Reshaping a nanobody against adenylyl-sulfate kinase

A loop phenylalanine is the landmark of this site on adenylyl-sulfate kinase from Staphylococcus carnosus. The starting nanobody surrounds it with framework and CDR side chains, and the nearby target surface mixes charged and hydrophobic residues. Every structure and binding effect here is computed by prediction rather than measured.

Target: MVKSQNITWHDSEVTKNERQEKNGHKSVVLWFTGLSGSGKSTISVALEKALFERGVRSYRLDGDNIRHGLNNNLGFSPEDRKENIRRIGEVSKLLSDAGLITLTAFISPYREDRDHVREILEDGEFVEVYTKASVAACEERDPKQLYKKVRAGEIKNFTGIDAPYEAPEDPEIIVDTEENSVEEAVEQIIQYLEDQKVI

Starting nanobody: QLQLVESGGGLVQAGGSMRLSCAASGFTENTEMGWHRQAPGKQRELVAKIFGDKTYVDDSVKGRFTISRDNTKNTVYLQMNSLKVEDTAVYYCAALQPRSQSYDFYWGQGTQVTVSS

Co-folded model of the target and the binder:
């Protein structure tokens, strides 16, 4: 029998502020959103490396690892897809409370789901990074030939073509990937973090 | 060409066994695949899923149902043993293809399983 309600996580002696002071940076969740082929994954991987080289404590969430661990009981229904995003938000909150800058690059198409993650975080803790590119630009890049397969009718329910994508209305960061290189995008995000005194 | 085609459904007596097949042309071992079911008046629910050598089976059918995959035939199987009337549903094969941390979802047409007492 588990002994009861004197669990320290409720009234932790080490606060988030104390973790941030010891780390030398604040904790935020960088929530990347955008179309497939817009540069979310490429930029988030490059940013993770740049933060690591600066001594910043960060962690990038991997969707496959989550689906085979925490989310192993989730199926493919619309309800389970929404629940997947909710759980990722809760993990991101815990990692932020632990003092990490958390990076997520899931294609989270609905504003409502992203806004729920924003709501469970503290003011300034949710940094929505919109990787902006037109469908045409993403389709021209098509690095895995997914858009080609969608247009041929081989793939259905593809976000931005025959399934909706709701662009953020007021994201903290807009990275125009038609106008900026990966390196310029990473520099833009780091500059934002410096301007906000996160790093 | 990405297609999911179920077969093997039908009528079976309670306590019996049945094997469902899903021909999954165009998918690889890196595609997460599974079976969902929808009983009349209920929402579609996960029954079992497989990714590589990892499987999940819902608690409601654990010990009775087994999911497996034959990559040489591009086919996913659901072996259903000790069937109960409560297992009556339309069974759907499904695939989740992770790409650049997005998810593409595919559904088969469904196959009816009816368990009579």
């Amino acid at each position: 029998m588990v002994k009861s309600q004197n669990i320290t996580w409720h009234d932790s002696e080490v606060t988030k502020n104390e973790r941030q002071e010891k780390n030398g940076h604040k904790s935020v969740v960088l929530w990347f959103t955008g179309l497939s082929g817009s540069g979310k994954s490429t930029i988030s991987v490059a940013l993770e490396k740049a933060l690591f080289e600066r001594g910043v404590r960060s962690y990038r969430l991997d969707g496959d690892n989550i689906r085979h661990g925490l989310n192993n009981n989730l199926g493919f229904s619309p309800e389970d897809r929404k629940e997947n995003i909710r759980r990722i938000g809760e993990v991101s909150k815990l990692l932020s409370d632990a003092g990490l800058i958390t990076l997520t690059a899931f294609i989270s198409p609905y504003r409502e789901d992203r806004d729920h993650v924003r709501e469970i975080l503290e003011d300034g803790e949710f940094v929505e990074v919109y990787t902006k590119a037109s469908v045409a630009a993403c389709e021209e890049r098509d690095p895995k030939q997914l858009y080609k397969k969608v247009r041929a009718g081989e793939i259905k329910n593809f976000t931005g073509i025959d399934a909706p994508y709701e662009a953020p209305e007021d994201p903290e960061i807009i990275v125009d990937t038609e106008e900026n290189s990966v390196e310029e995008a990473v520099e833009q995000i780091i500059q934002y973090l410096e301007d906000q005194k996160v790093i | 060409q990405l297609q999911l085609v179920e077969s093997g459904g039908g009528l079976v007596q309670a306590g019996g066994s049945m094997r469902l097949s899903c021909a999954a042309s165009g998918f690889t071992e890196n595609t997460e695949m599974g079976w969902h079911r929808q009983a009349p008046g209920k929402q579609r629910e996960l029954v079992a899923k497989i990714f590589g050598d990892k499987t999940y089976v819902d608690d409601s059918v654990k010990g009775r149902f087994t999911i497996s995959r034959d990559n040489t035939k591009n086919t996913v199987y659901l072996q259903m043993n000790s069937l109960k009337v409560e297992d009556t549903a339309v069974y759907y094969c499904a695939a989740l293809q992770p790409r650049s941390q997005s998810y593409d979802f595919y559904w088969g047409q469904g196959t009816q399983v009816t368990v009579s007492s």

Numbering is sequential along each chain and follows no antibody scheme. Binder Glu32, His36, Ala94, Leu96, Phe105 and Trp107 initially contact that phenylalanine, target Phe76. All substitutions are in the binder, and each mutant is compared with the parent sequence, meaning the best design so far.

1. Arg99Tyr, in CDR3, is predicted to make the binder neither tighter nor looser. The arginine rests against target Leu146, but the mutant cannot be placed reliably, so what the tyrosine does is unclear. Arg99 stays.

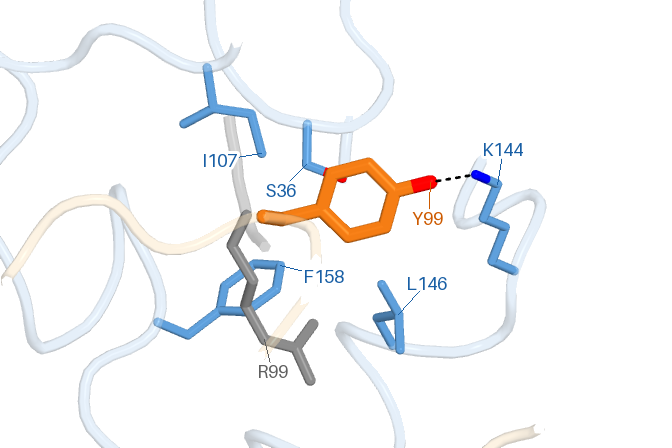
Arg99Tyr, with the old side chain in gray overlaid on the new pose, the new one in orange, and target residues including Lys144, Leu146 and Phe158 in blue. These views use one predicted model apiece and draw its polar contacts as dashes; the description keeps to bonds found in a majority of the models.

2. The Phe51Asn form, altered in CDR2, is expected to perform on a par with the parent sequence. The ring lies against target His68, which the smaller asparagine only grazes. That packing may contribute little, or small shifts elsewhere may compensate. The substitution is dropped.

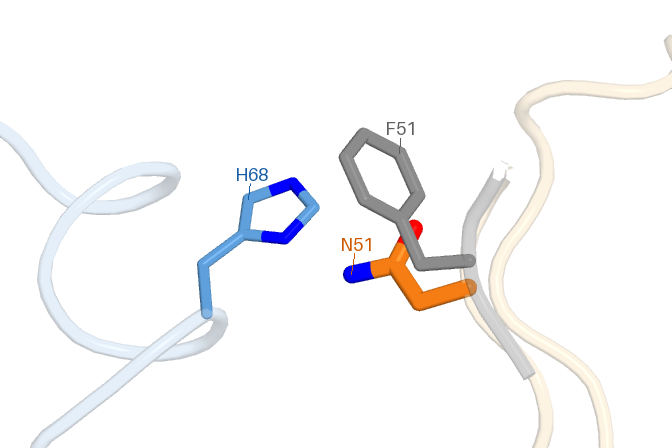
Phe51Asn beside target His68.

3. The mutant combining Glu32Ile, Phe51Tyr and Tyr103Gly, one per CDR, shows reduced predicted binding and is discarded. Isoleucine cannot keep the salt bridge from binder Glu32 to target Arg67, a plausible cost. With three substitutions and no dependable pose, though, the cause stays open.

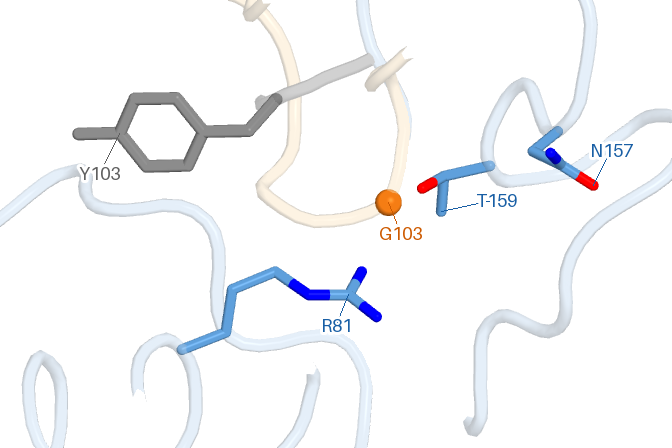
Tyr103Gly overlaid near target Arg81, Asn157 and Thr159.

4. Here Tyr103Gly alone raises predicted binding. The tyrosine's hydrogen bond to the backbone of target Gly63 goes, and glycine just brushes target Arg81 and Ile107. Meanwhile binder Phe51 and Lys54 gain contacts with target Asp64 and His68, respectively. Removing a bulky ring may let the nanobody settle better. This becomes the parent sequence, and it suggests that the previous loss involves the other two substitutions.

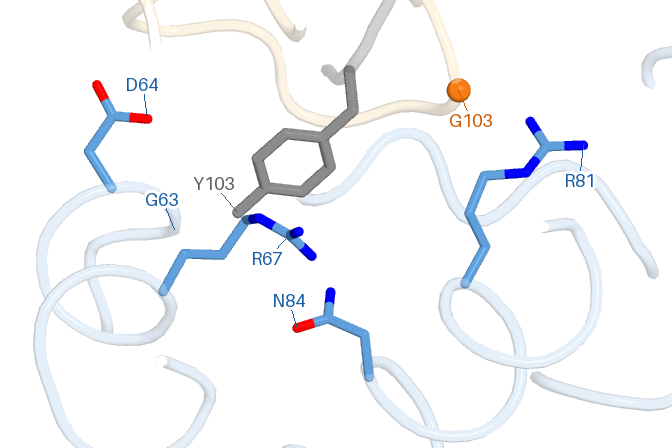
Tyr103Gly among target Gly63, Asp64, Arg67 and Arg81.

5. Leu96Glu with Gln101Leu, both in CDR3, leaves the modelled grip neither tighter nor looser. Position 96 trades packing against target Arg67 and Phe76 for a salt bridge to that arginine. Position 101, previously just skimming target Ile107, now lies against target Arg67 and Asn84. Gains and losses may cancel, and the pair is not kept.

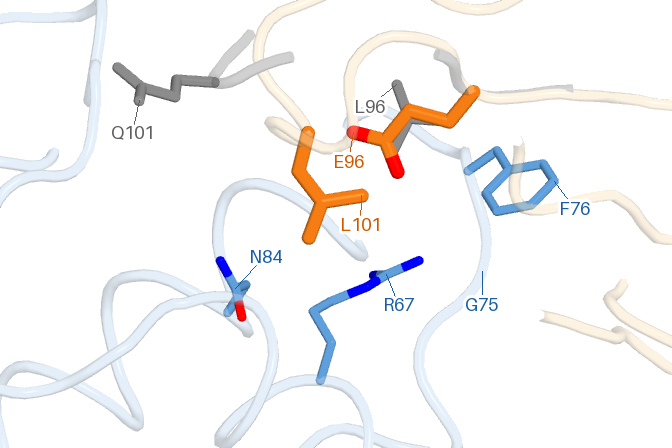
Leu96Glu and Gln101Leu overlaid near target Arg67, Phe76 and Asn84.

6. The Phe51Thr and Arg99Lys form is computed to perform about as well as the parent sequence, which stays. Threonine keeps the contact with target His68 but loses the ring's reach to Asp64 and Arg67. Position 99 remains positive, and its backbone hydrogen bond moves from target Lys144 to Asp64. Again, a ring at binder position 51 seems dispensable.

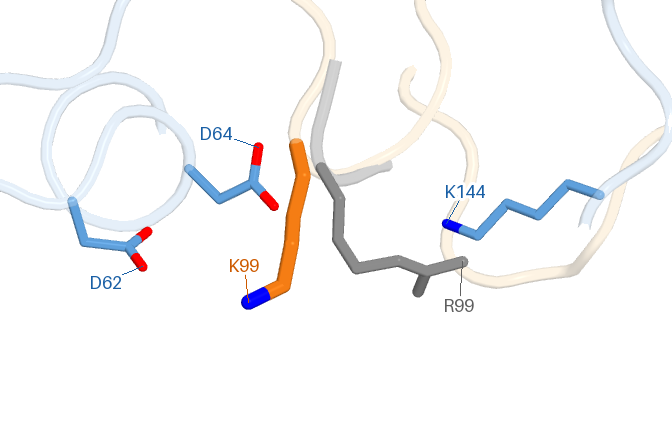
Arg99Lys with target Asp62, Asp64 and Lys144.

7. The CDR3 mutant Gln101Leu, Asp104Pro and Phe105Pro shows improved predicted binding. Leu101 reaches target Leu146, position 104 moves from target Phe158 to Asn157 and Ala163, and Pro105 touches target Phe76 as well as Arg81. The backbone of binder Gly103 also bonds to target Thr159. Consecutive prolines restrict a backbone and may hold this loop in a suitable shape, although no substitution is isolated. All three carry forward.

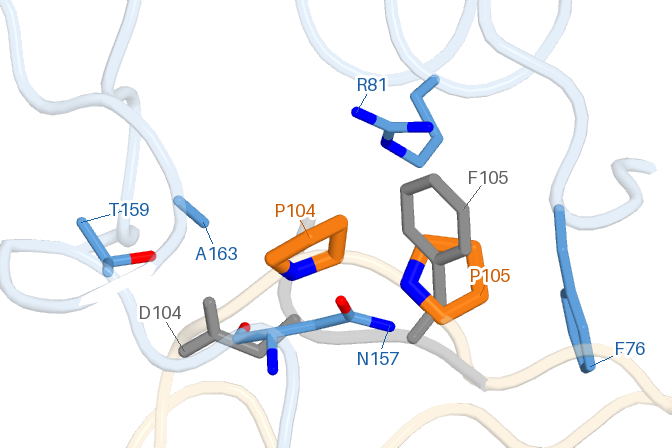
Asp104Pro and Phe105Pro overlaid near target Phe76, Arg81, Asn157 and Ala163.

8. Leu101Tyr keeps predicted binding steady. The side chain leaves target Leu146 for Gly63, Asp64, Arg67 and Phe106, and hydrogen bonds to that aspartate. However, binder Gly103 loses its bond to target Thr159, and binder Leu96 leaves target Arg67, perhaps offsetting the gain. Leucine stays.

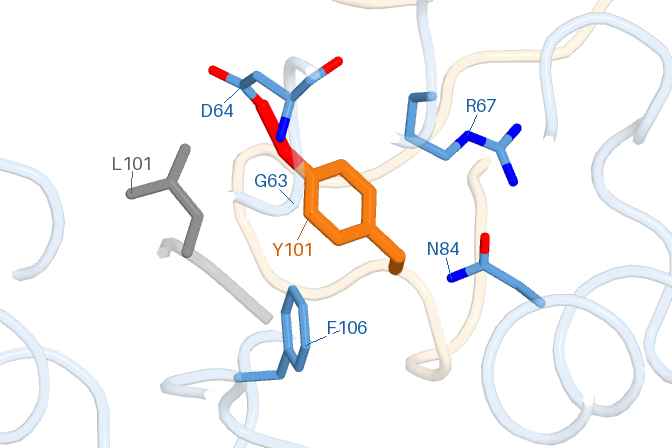
Leu101Tyr overlaid near target Gly63, Asp64, Arg67 and Phe106.

9. Ser102Glu, in CDR3, is expected to give neither a tighter nor a looser binder. Serine touches target Ile107, whereas glutamate forms salt bridges with target Lys40 and Lys144 and a hydrogen bond with Ser36. The cost of desolvating a charge, plus contacts lost by binder Leu101 and Gly103, may absorb the benefit. Serine stays.

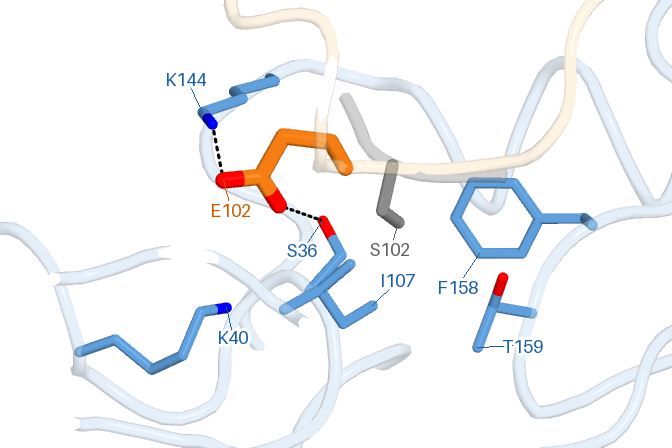
Ser102Glu with target Ser36, Lys40, Ile107 and Lys144.

10. The Phe51Tyr and Ser100Asp form is predicted to perform slightly better than the parent sequence. Tyrosine keeps target His68 and adds a hydrogen bond to target Asp64. In CDR3, a serine that hardly reaches target Ser36 and Lys144 becomes an aspartate hydrogen bonded to target Thr159. Either new bond could account for the small gain, and both substitutions are kept.

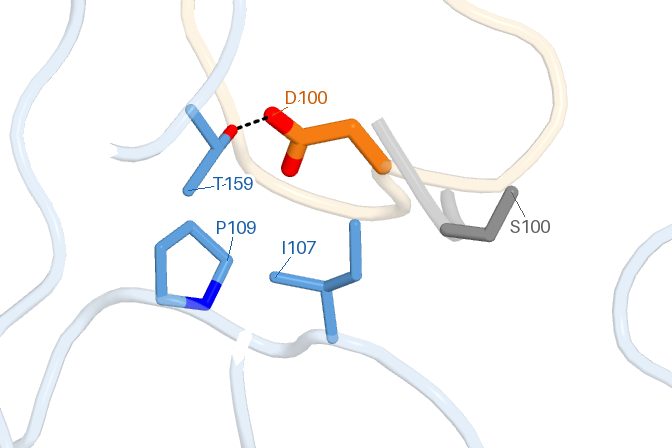
Ser100Asp overlaid near target Ile107, Pro109 and Thr159.

11. The Arg99Trp mutant shows improved computed binding and becomes the parent sequence. Arginine sits near the like charge of target Lys144, while tryptophan spreads across target Leu146, Ile155 and Phe158. Relieving repulsion and covering a hydrophobic patch probably both help. Tyrosine brings no gain in mutant 1, but it is smaller and sits in a different CDR3 there.

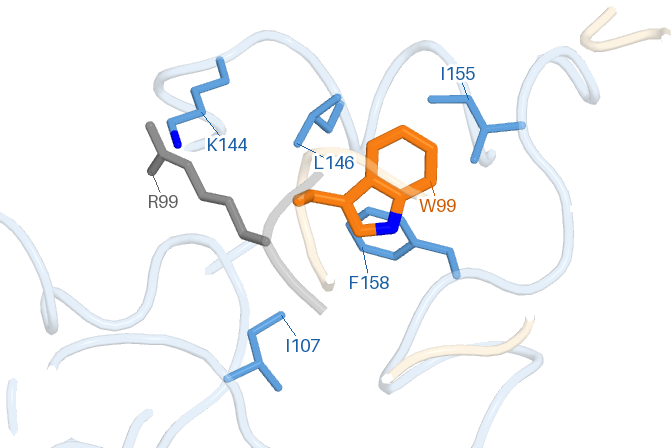
Arg99Trp with target Lys144, Leu146, Ile155 and Phe158.

12. Here Asp100Val lowers predicted binding sharply. Valine still nestles against target Ile107 and Pro109, as the aspartate does, but cannot hydrogen bond to target Thr159. Binder Leu2 also loses its backbone bond to target Glu154. The carboxylate appears to anchor the loop in a way that packing alone cannot, and Asp100 stays.

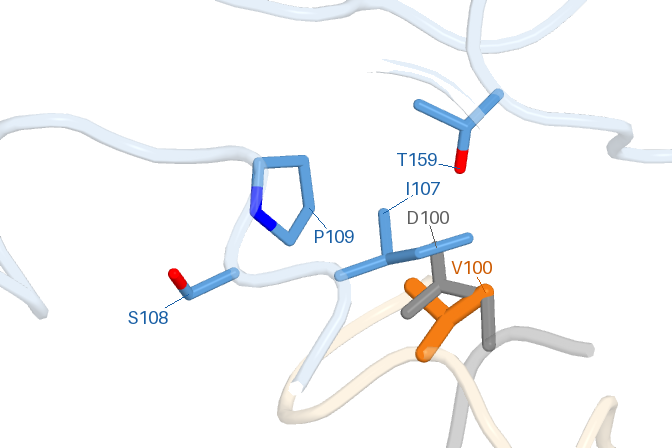
Asp100Val with target Ile107, Ser108, Pro109 and Thr159.

13. Trp99Leu is predicted to make a looser binder. Leucine abandons target Leu146, Ile155 and Phe158 for Gly63, Arg67 and Phe106, with new backbone hydrogen bonds to target Asp64 and Ile107. Hydrophobicity alone seems insufficient, perhaps because it takes the broad indole to span the original patch. Trp99 stays.

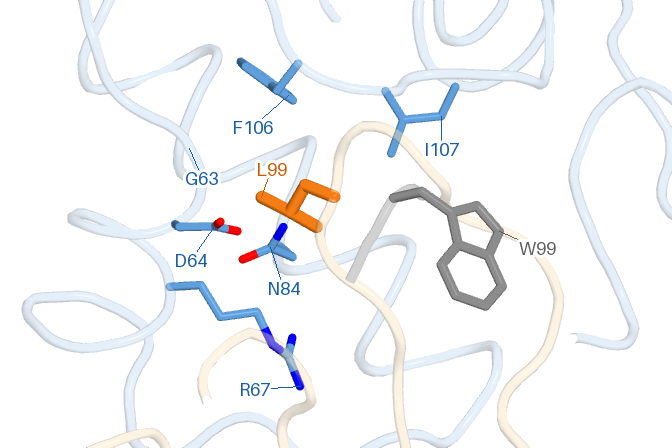
Trp99Leu overlaid near target Gly63, Asp64, Arg67, Phe106 and Ile107.

14. The Gln97Ser and Ser102Tyr form, altered in CDR3, is modelled as level with the parent sequence. The short serine loses glutamine's hydrogen bond to the backbone of target Asn157. Position 102 exchanges target Arg81 and Pro109 for packing against Asn84, Ile85, Ile88 and Phe106, while binder Trp99 slips off target Phe158. These changes may balance, and neither substitution is kept.

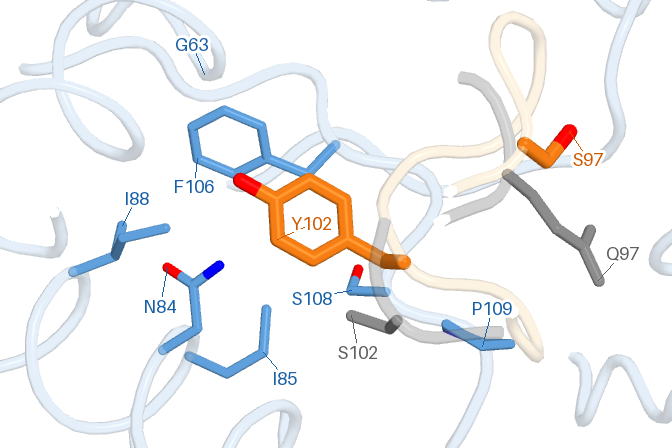
Gln97Ser and Ser102Tyr with target Asn84, Ile85, Ile88 and Phe106.

15. The Glu32Trp and Gln97Leu mutant shows reduced predicted binding and is discarded. Tryptophan preserves packing with target Arg67, His68 and Phe76 and bonds to Asp64, but gives up the salt bridge. Leucine touches target Asn157 without hydrogen bonding to it. Both mutants that replace binder Glu32 fare worse, which points toward the salt bridge, though neither tests it alone.

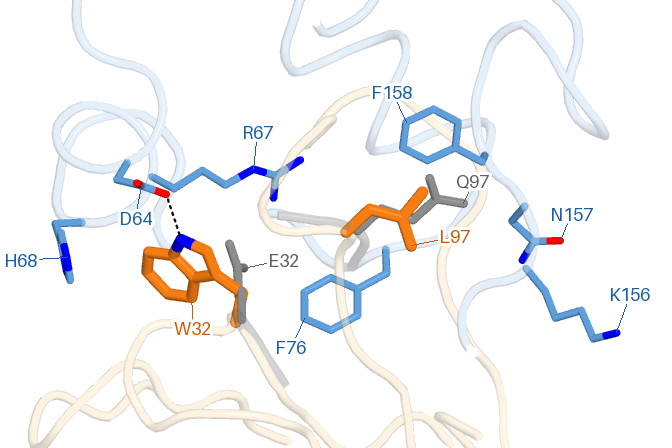
Glu32Trp and Gln97Leu with target Asp64, Arg67, His68, Phe76 and Asn157.

The best design is mutant 11, carrying Phe51Tyr, Arg99Trp, Ser100Asp, Gln101Leu, Tyr103Gly, Asp104Pro and Phe105Pro. It is predicted to bind far better than the start, with moderate confidence in the modelled interface.

Final nanobody: QLQLVESGGGLVQAGGSMRLSCAASGFTENTEMGWHRQAPGKQRELVAKIYGDKTYVDDSVKGRFTISRDNTKNTVYLQMNSLKVEDTAVYYCAALQPWDLSGPPYWGQGTQVTVSS

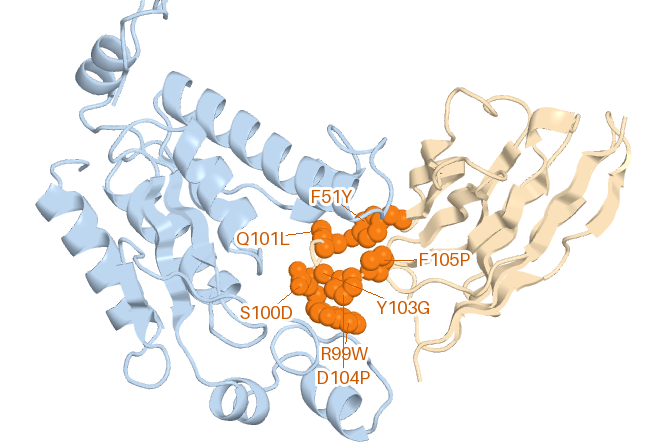
The final complex, with the target pale blue, the binder pale orange and the substituted side chains as orange spheres.

For this target, the predictions favor a binder that keeps target Phe76 enclosed, here by binder Glu32, His36, Ala94, Leu96, Pro105 and Trp107. The clearest preferences are in CDR3: tryptophan at 99 over target Leu146, Ile155 and Phe158, aspartate at 100 bonded to target Thr159, and glycine rather than tyrosine at 103. Support for leucine at 101, prolines at 104 and 105, and glutamate at 32 facing target Arg67 comes from combined substitutions, while binder positions 51 and 102 look tolerant. The predictions disfavor shrinking Trp99 to leucine or replacing Asp100, and probably Glu32, with a hydrophobic residue, and they often show no gain when new contacts come at the expense of existing ones.